The target is a TfoX N-terminal domain-containing protein from Acetobacteraceae.

Target sequence: MRQPDRLADLVVELLDPLGPVSARRMFGGVGLFHRGLMFGLIVRDELFLKAGAANLAAFEAAGEAAFSYETRTGTHTLRSYWRCPPDLLDDGETFRDWARKAIEAATEASRAKPKAPRRRATGP

Starting antibody Fv, numbered sequentially along each chain: VH: DVQLVESGGGLVQPGGSRKLSCSASGFTFSSSSMHWVRQAPEKGLEWVAYIGSGGDSKYYADTVKGRFTISRDDPKNTLFLQMTSLRSEDTAMYYCVRIGVTKSGEEVFFWGQGTTLTVSS VL: DIVMTQATSSVPVTPGESVSISCRSSKSLRLYGSYLFLYWFLQRPGQSPQLLIYRGSKRASGVPDRFSGSGSGTAFTLTISRLEAEDVGVYYCMQDLESPVTFGAGTKLELK

The predicted pose of the binder on its target:
Amino acid sequence: MRQPDRLADLVVELLDPLGPVSARRMFGGVGLFHRGLMFGLIVRDELFLKAGAANLAAFEAAGEAAFSYETRTGTHTLRSYWRCPPDLLDDGETFRDWARKAIEAATEASRAKPKAPRRRATGP
Amino acid sequence: DVQLVESGGGLVQPGGSRKLSCSASGFTFSSSSMHWVRQAPEKGLEWVAYIGSGGDSKYYADTVKGRFTISRDDPKNTLFLQMTSLRSEDTAMYYCVRIGVTKSGEEVFFWGQGTTLTVSS
Amino acid sequence: DIVMTQATSSVPVTPGESVSISCRSSKSLRLYGSYLFLYWFLQRPGQSPQLLIYRGSKRASGVPDRFSGSGSGTAFTLTISRLEAEDVGVYYCMQDLESPVTFGAGTKLELK
């Protein structure tokens, strides 16, 4: 059985110049984290990166697809995670550029959730 | 420069125990997977054990399962191999090995100088 | 486990000749596009192994261009052109696709 650790080890080492990147085993795969935010996912020996408005077109231009998976409630597509072109792993600088944009997308997504408007406190 | 320095070998009686150490420097140890590889006298290379970054994943050759335990102390940049129930066929040079990549994506292997374990009455 | 087979255990060689060393795996070592998890090492007498070729065909830094690797998912060849006396030693193929990592039994090149 293919072990996801080898691909995860490669990715973590390639991304070392971006600062603290960690891999955590998760049910069904390996999550890749930067400063507590997941920006990558390894499932079934394939790498997926977080996509947002700024980087999604690059995945489409490369002919890649969004990740989908099965749960007890049915098939889900994680439309914000797209397959990383495999050839990028042969080019560490280009790969880091794609990973940086994925980290930016994860950061944007974490800020984009609506928050209740903060009410102005009434003073005396 | 990457350095891997093994220690803890020597003469041990069959059935005995021994803990090997590997001191690492020159790379981010905590982000690296690490391996033990051994070579019996006049024989080929045999992989022994693997430990992933963070220590969550450990794998062993069938020949050592249940007798050997790989571990790491990331704050001290040290890799370990605890060996128990030693047999004469465990006699070998033991190498600490890092498999990594450069910034450009070149894969690299770093081998220590090895430490010799001799299991003999 | 993935079995790595080097059928030839020893090859007598003469400097200046070309020689090829074969290796087979019991399972395809290709994964994730075109990644090939196949490696070649040279162990000279009294030394630790030295990486020559990674990913089946890429030369490690500092390795002379007379060394080349080729192959597909299960059959691999290391070729040494214009062999030099310093190239004698034992050559191992290795897979790092799955645990356990496995090596071929080695092919020894020795001067005639």

All complexes here are computed models, and all binding outcomes are predictions rather than measurements.

## Step 1: Heavy-chain 33 and light-chain 55

The first step mutates heavy-chain serine 33 to arginine and light-chain arginine 55 to phenylalanine. Ser33 hydrogen-bonds to target Asp9, while Arg55 forms a salt bridge with target Asp90.

Predicted affinity falls, so the starting design remains the template, the best design so far. The variant cannot be placed reliably on the target. Losing either polar contact could be responsible.

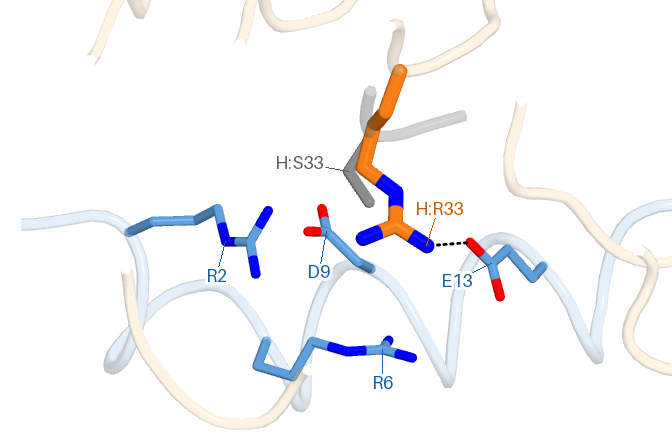
Heavy-chain serine 33 to arginine near target Arg6, Asp9 and Glu13, with the old side chain gray, the new one orange and target residues blue. Each close-up shows one of several predicted models, with close polar atoms joined by dashes; only those that persist from model to model count as bonds in the text.

## Step 2: Heavy-chain 53 and 57

Two heavy-chain mutations come together: serine 53 to asparagine and serine 57 to tryptophan. Ser53 grazes target Asp9, and Ser57 hydrogen-bonds to target Asp5.

The pair is predicted to boost binding and joins the template. Asn53 only brushes target Val12, whereas Trp57 lies against target Pro4, Ala8, Arg25 and Val30. The surface covered by its large ring plausibly helps, though neither mutation is tested alone.

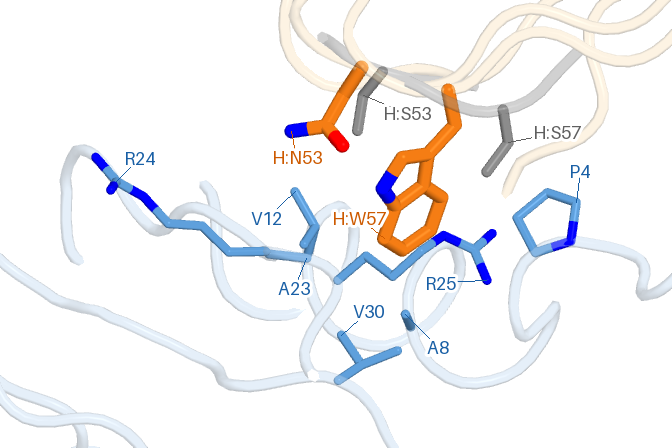
Heavy-chain serine 57 to tryptophan and serine 53 to asparagine, with target Pro4, Ala8, Val12, Arg25 and Val30.

## Step 3: Light-chain 96

This step changes light-chain aspartate 96 to glycine. The aspartate rests against target Arg6 and forms a salt bridge with it.

Predicted affinity rises, and Gly96 is kept. It hardly reaches Arg6, but light-chain Leu31 gains contact with target Leu7. The contacts do not readily explain the result; perhaps stripping water from the aspartate costs more than its salt bridge repays.

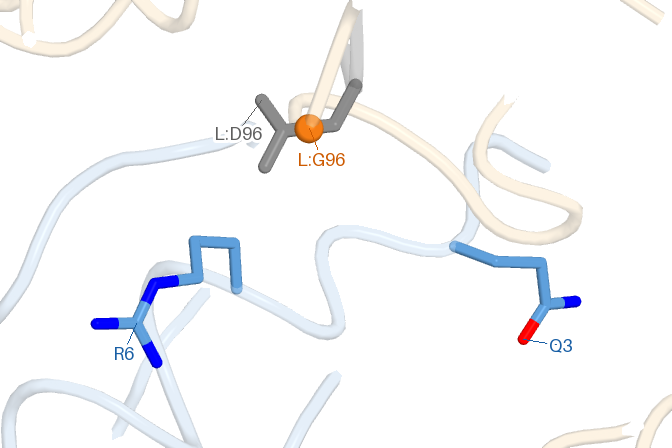
Light-chain aspartate 96 to glycine, with target Gln3 and Arg6.

## Step 4: Light-chain 33

Next comes light-chain glycine 33 to arginine. The glycine lightly touches target Arg83 and Pro86.

The result is a predicted loss, so glycine stays. The new arginine sits close to target Arg83, and the two positive charges probably repel.

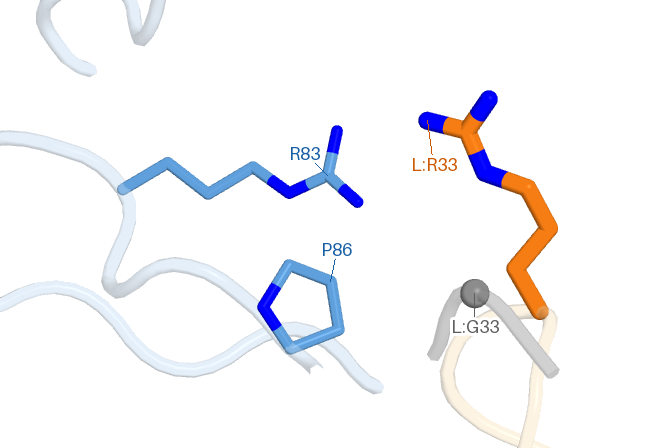
Light-chain glycine 33 to arginine, beside target Arg83 and Pro86.

## Step 5: Heavy-chain 59

Mutating heavy-chain tyrosine 59 to glutamine replaces a residue that leans on target Gln3 and hydrogen-bonds to target Arg25.

Predicted affinity increases, and the template takes Gln59. Although glutamine merely grazes target Asp5, other heavy-chain residues gain target contacts: Trp57 with Gln3, Lys103 with Pro17, and Gly100 through a backbone hydrogen bond to Arg6. The smaller side chain may let the rest of the interface settle.

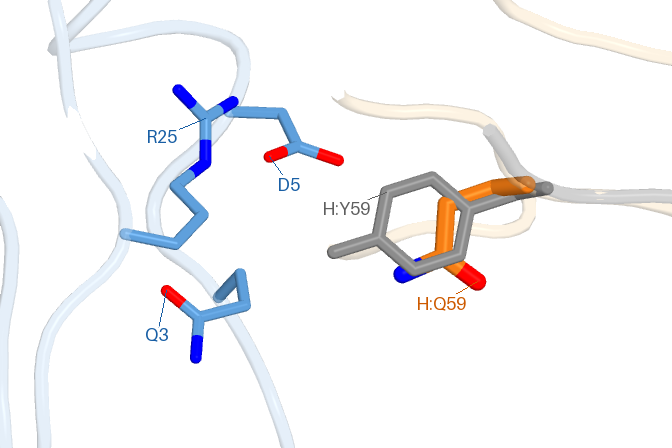
Heavy-chain tyrosine 59 to glutamine, with target Gln3, Asp5 and Arg25.

## Step 6: Light-chain 32 and 96

The light-chain mutations here are tyrosine 32 to phenylalanine and glycine 96 to proline. Tyr32 nestles among target Leu7, Glu46, Leu47, Arg83, Pro86 and Leu89, and hydrogen-bonds to the backbone of Cys84. Gly96 skims target Arg6.

Predicted affinity falls sharply, and both are discarded. Phe32 retains most of the packing but has no hydroxyl for the hydrogen bond. Pro96 presses against Arg6, and heavy-chain Ser104 loses its backbone hydrogen bond with target Gly92. The missing hydroxyl, proline's rigidity or both could be to blame.

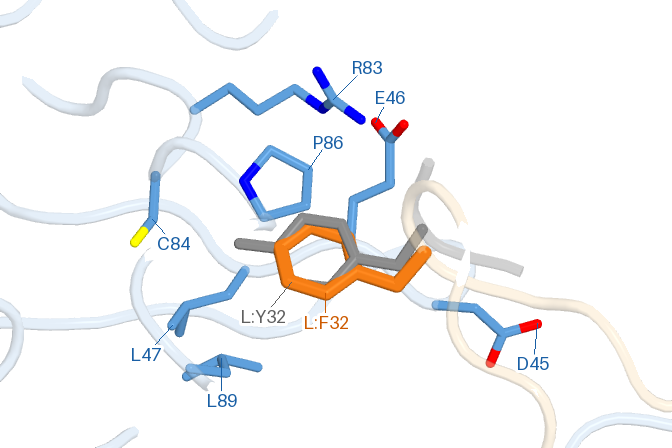
Light-chain tyrosine 32 to phenylalanine, with target Glu46, Leu47, Cys84, Pro86 and Leu89.

## Step 7: Heavy-chain 50

This step takes heavy-chain tyrosine 50 to asparagine. The tyrosine lies against target Asp5 and Asp9 and hydrogen-bonds to Asp9 and Arg25.

The mutation is predicted to diminish binding and is dropped. Asn50 has no stable contact with the target, probably because it is too short, and new contacts elsewhere apparently fail to compensate.

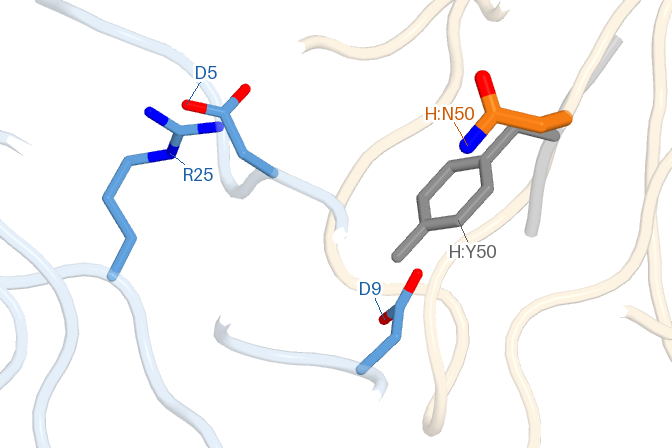
Heavy-chain tyrosine 50 to asparagine, with target Asp5, Asp9 and Arg25.

## Step 8: Heavy-chain 52 and light-chain 31

Heavy-chain glycine 52 to serine is paired with light-chain leucine 31 to isoleucine. Gly52 has no consistent target partner, while Leu31 touches target Asp45.

A predicted gain brings both into the template. Ser52 just reaches target Arg25, Ile31 still touches Asp45, and heavy-chain Asn53 loses a hydrogen bond to the backbone of target Val21. These changes leave the gain unexplained.

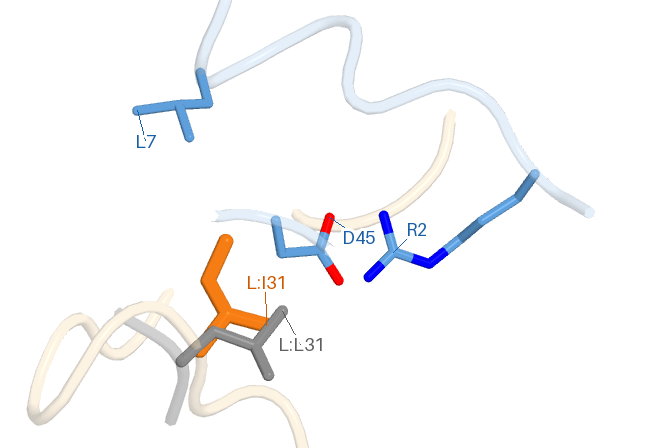
Light-chain leucine 31 to isoleucine, with target Arg2, Leu7 and Asp45.

## Step 9: Light-chain 58

The mutation is light-chain lysine 58 to arginine. The lysine makes no lasting contact with the target.

Predicted affinity holds about level, so lysine stays. Arg58 forms a salt bridge with target Asp90, which may add little because light-chain Arg55 already pairs with that charge.

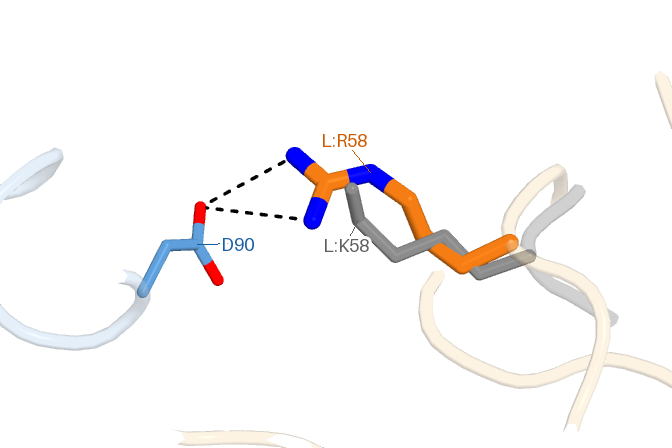
Light-chain lysine 58 to arginine, with target Asp90.

## Step 10: Heavy-chain 50 and 107

This step combines heavy-chain tyrosine 50 to lysine with heavy-chain glutamate 107 to leucine. Tyr50 engages target Asp5, Asp9 and Arg25, and Glu107 rests on target Leu10.

Predicted affinity decreases steeply, and the template stands. Modeling yields no dependable arrangement, so the new contacts are unknown. Step 7 suggests that losing Tyr50 contributes, but the leucine's share cannot be separated.

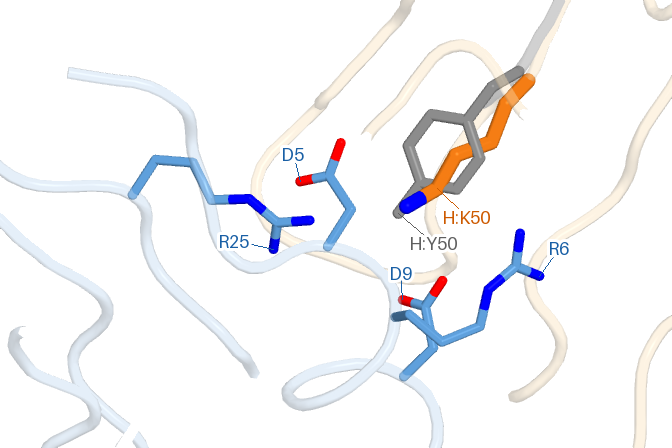
Heavy-chain tyrosine 50 to lysine, overlaid on the template's pose, with target Asp5, Arg6, Asp9 and Arg25.

## Step 11: Light-chain 33

Now the mutation is light-chain glycine 33 to aspartate. In this template, the glycine only grazes target Arg83.

Predicted binding is essentially unchanged, and glycine is retained. Asp33 forms a salt bridge with target Arg83 and contacts Pro86, but also approaches Glu46. Attraction and repulsion may cancel: with both charges nearby on the target, arginine and aspartate each meet one like their own.

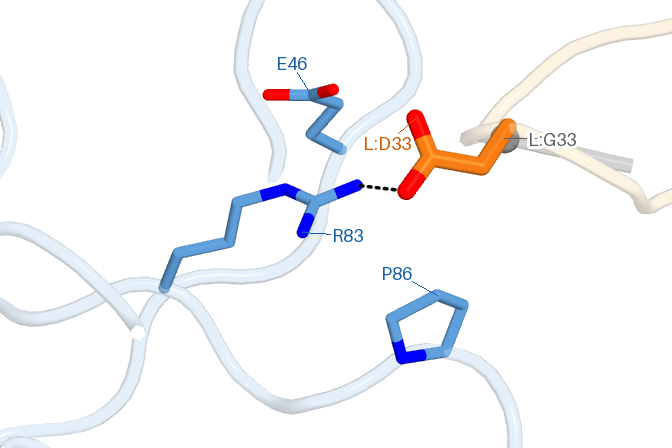
Light-chain glycine 33 to aspartate, with target Glu46, Arg83 and Pro86.

## Step 12: Light-chain 32

Light-chain tyrosine 32 to leucine replaces the ring that sits among target Leu7, Glu46, Leu47, Arg83, Pro86 and Leu89, along with its hydrogen bond to Cys84.

Predicted affinity falls, leaving Tyr32 in the template. Leucine reaches only Leu7 and Glu46 and lacks the hydrogen bond, suggesting that hydrophobic character alone is not enough here.

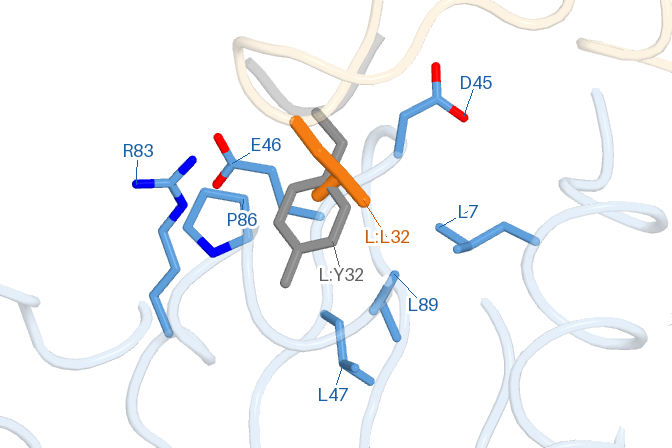
Light-chain tyrosine 32 to leucine, with target Leu7, Glu46, Leu47, Arg83, Pro86 and Leu89.

## Step 13: Heavy-chain 53 and 107

Two heavy-chain residues shorten: asparagine 53 to serine and glutamate 107 to aspartate. Asn53 brushes target Val12 and Val21, while Glu107 lies against target Leu10.

Little changes in predicted affinity, and neither is adopted. Ser53 grazes target Val12, and Asp107 skims target Arg6 and Leu10. Contacts gained elsewhere, including a salt bridge from light-chain Lys58 to target Asp90, may offset the looser packing.

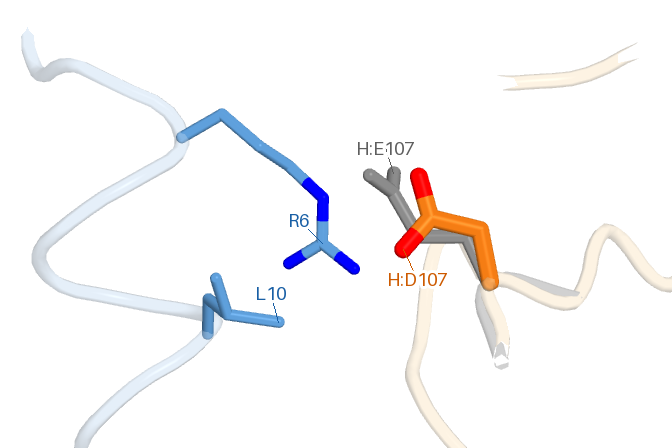
Heavy-chain glutamate 107 to aspartate, with target Arg6 and Leu10.

## Step 14: Heavy-chain 31 and light-chain 99

Heavy-chain serine 31 to asparagine accompanies light-chain serine 99 to glycine. Ser31 hydrogen-bonds to target Asp16, and Ser99 lightly touches target Asp5.

The pair brings a predicted loss and is set aside. Asn31 keeps the Asp16 bond and Gly99 brushes target Gln3, but heavy-chain Tyr50 and Trp57 lose hydrogen bonds to target Arg25 and Asp5, respectively. Either mutation might cause these indirect losses, which could explain the decline.

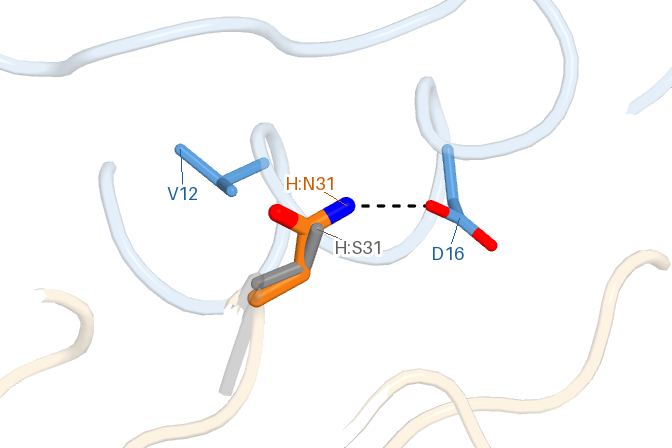
Heavy-chain serine 31 to asparagine, with target Val12 and Asp16.

## What the predictions favor

The best design is the template from step 8, with predicted affinity far above that of the start. It carries heavy-chain Ser52, Asn53, Trp57 and Gln59, and light-chain Ile31 and Gly96.

Final sequence: VH: DVQLVESGGGLVQPGGSRKLSCSASGFTFSSSSMHWVRQAPEKGLEWVAYISNGGDWKQYADTVKGRFTISRDDPKNTLFLQMTSLRSEDTAMYYCVRIGVTKSGEEVFFWGQGTTLTVSS VL: DIVMTQATSSVPVTPGESVSISCRSSKSLRIYGSYLFLYWFLQRPGQSPQLLIYRGSKRASGVPDRFSGSGSGTAFTLTISRLEAEDVGVYYCMQGLESPVTFGAGTKLELK

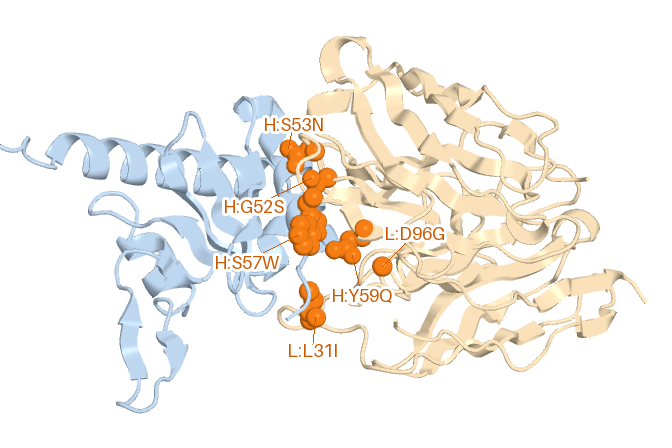
The final complex, with the target pale blue, the binder pale orange and the mutated side chains as orange spheres.

The predictions favor two tyrosines that combine ring packing with hydrogen bonding: light-chain Tyr32 among target Leu7, Leu47, Pro86 and Leu89, and heavy-chain Tyr50 beside target Asp9 and Arg25. The modeled interface also uses heavy-chain Val101 against target Leu10 and Leu14, and salt bridges from heavy-chain Arg98 to target Glu13 and light-chain Arg55 to target Asp90, though none of these is tested alone.

Around them, the predictions prefer glycine to aspartate at light-chain 96, glutamine to tyrosine at heavy-chain 59, and possibly a large aromatic at heavy-chain 57. Extra salt bridges from light-chain 33 or 58 offer no clear predicted benefit. The models argue against arginine at light-chain 33, and against trading either anchoring tyrosine for a smaller side chain.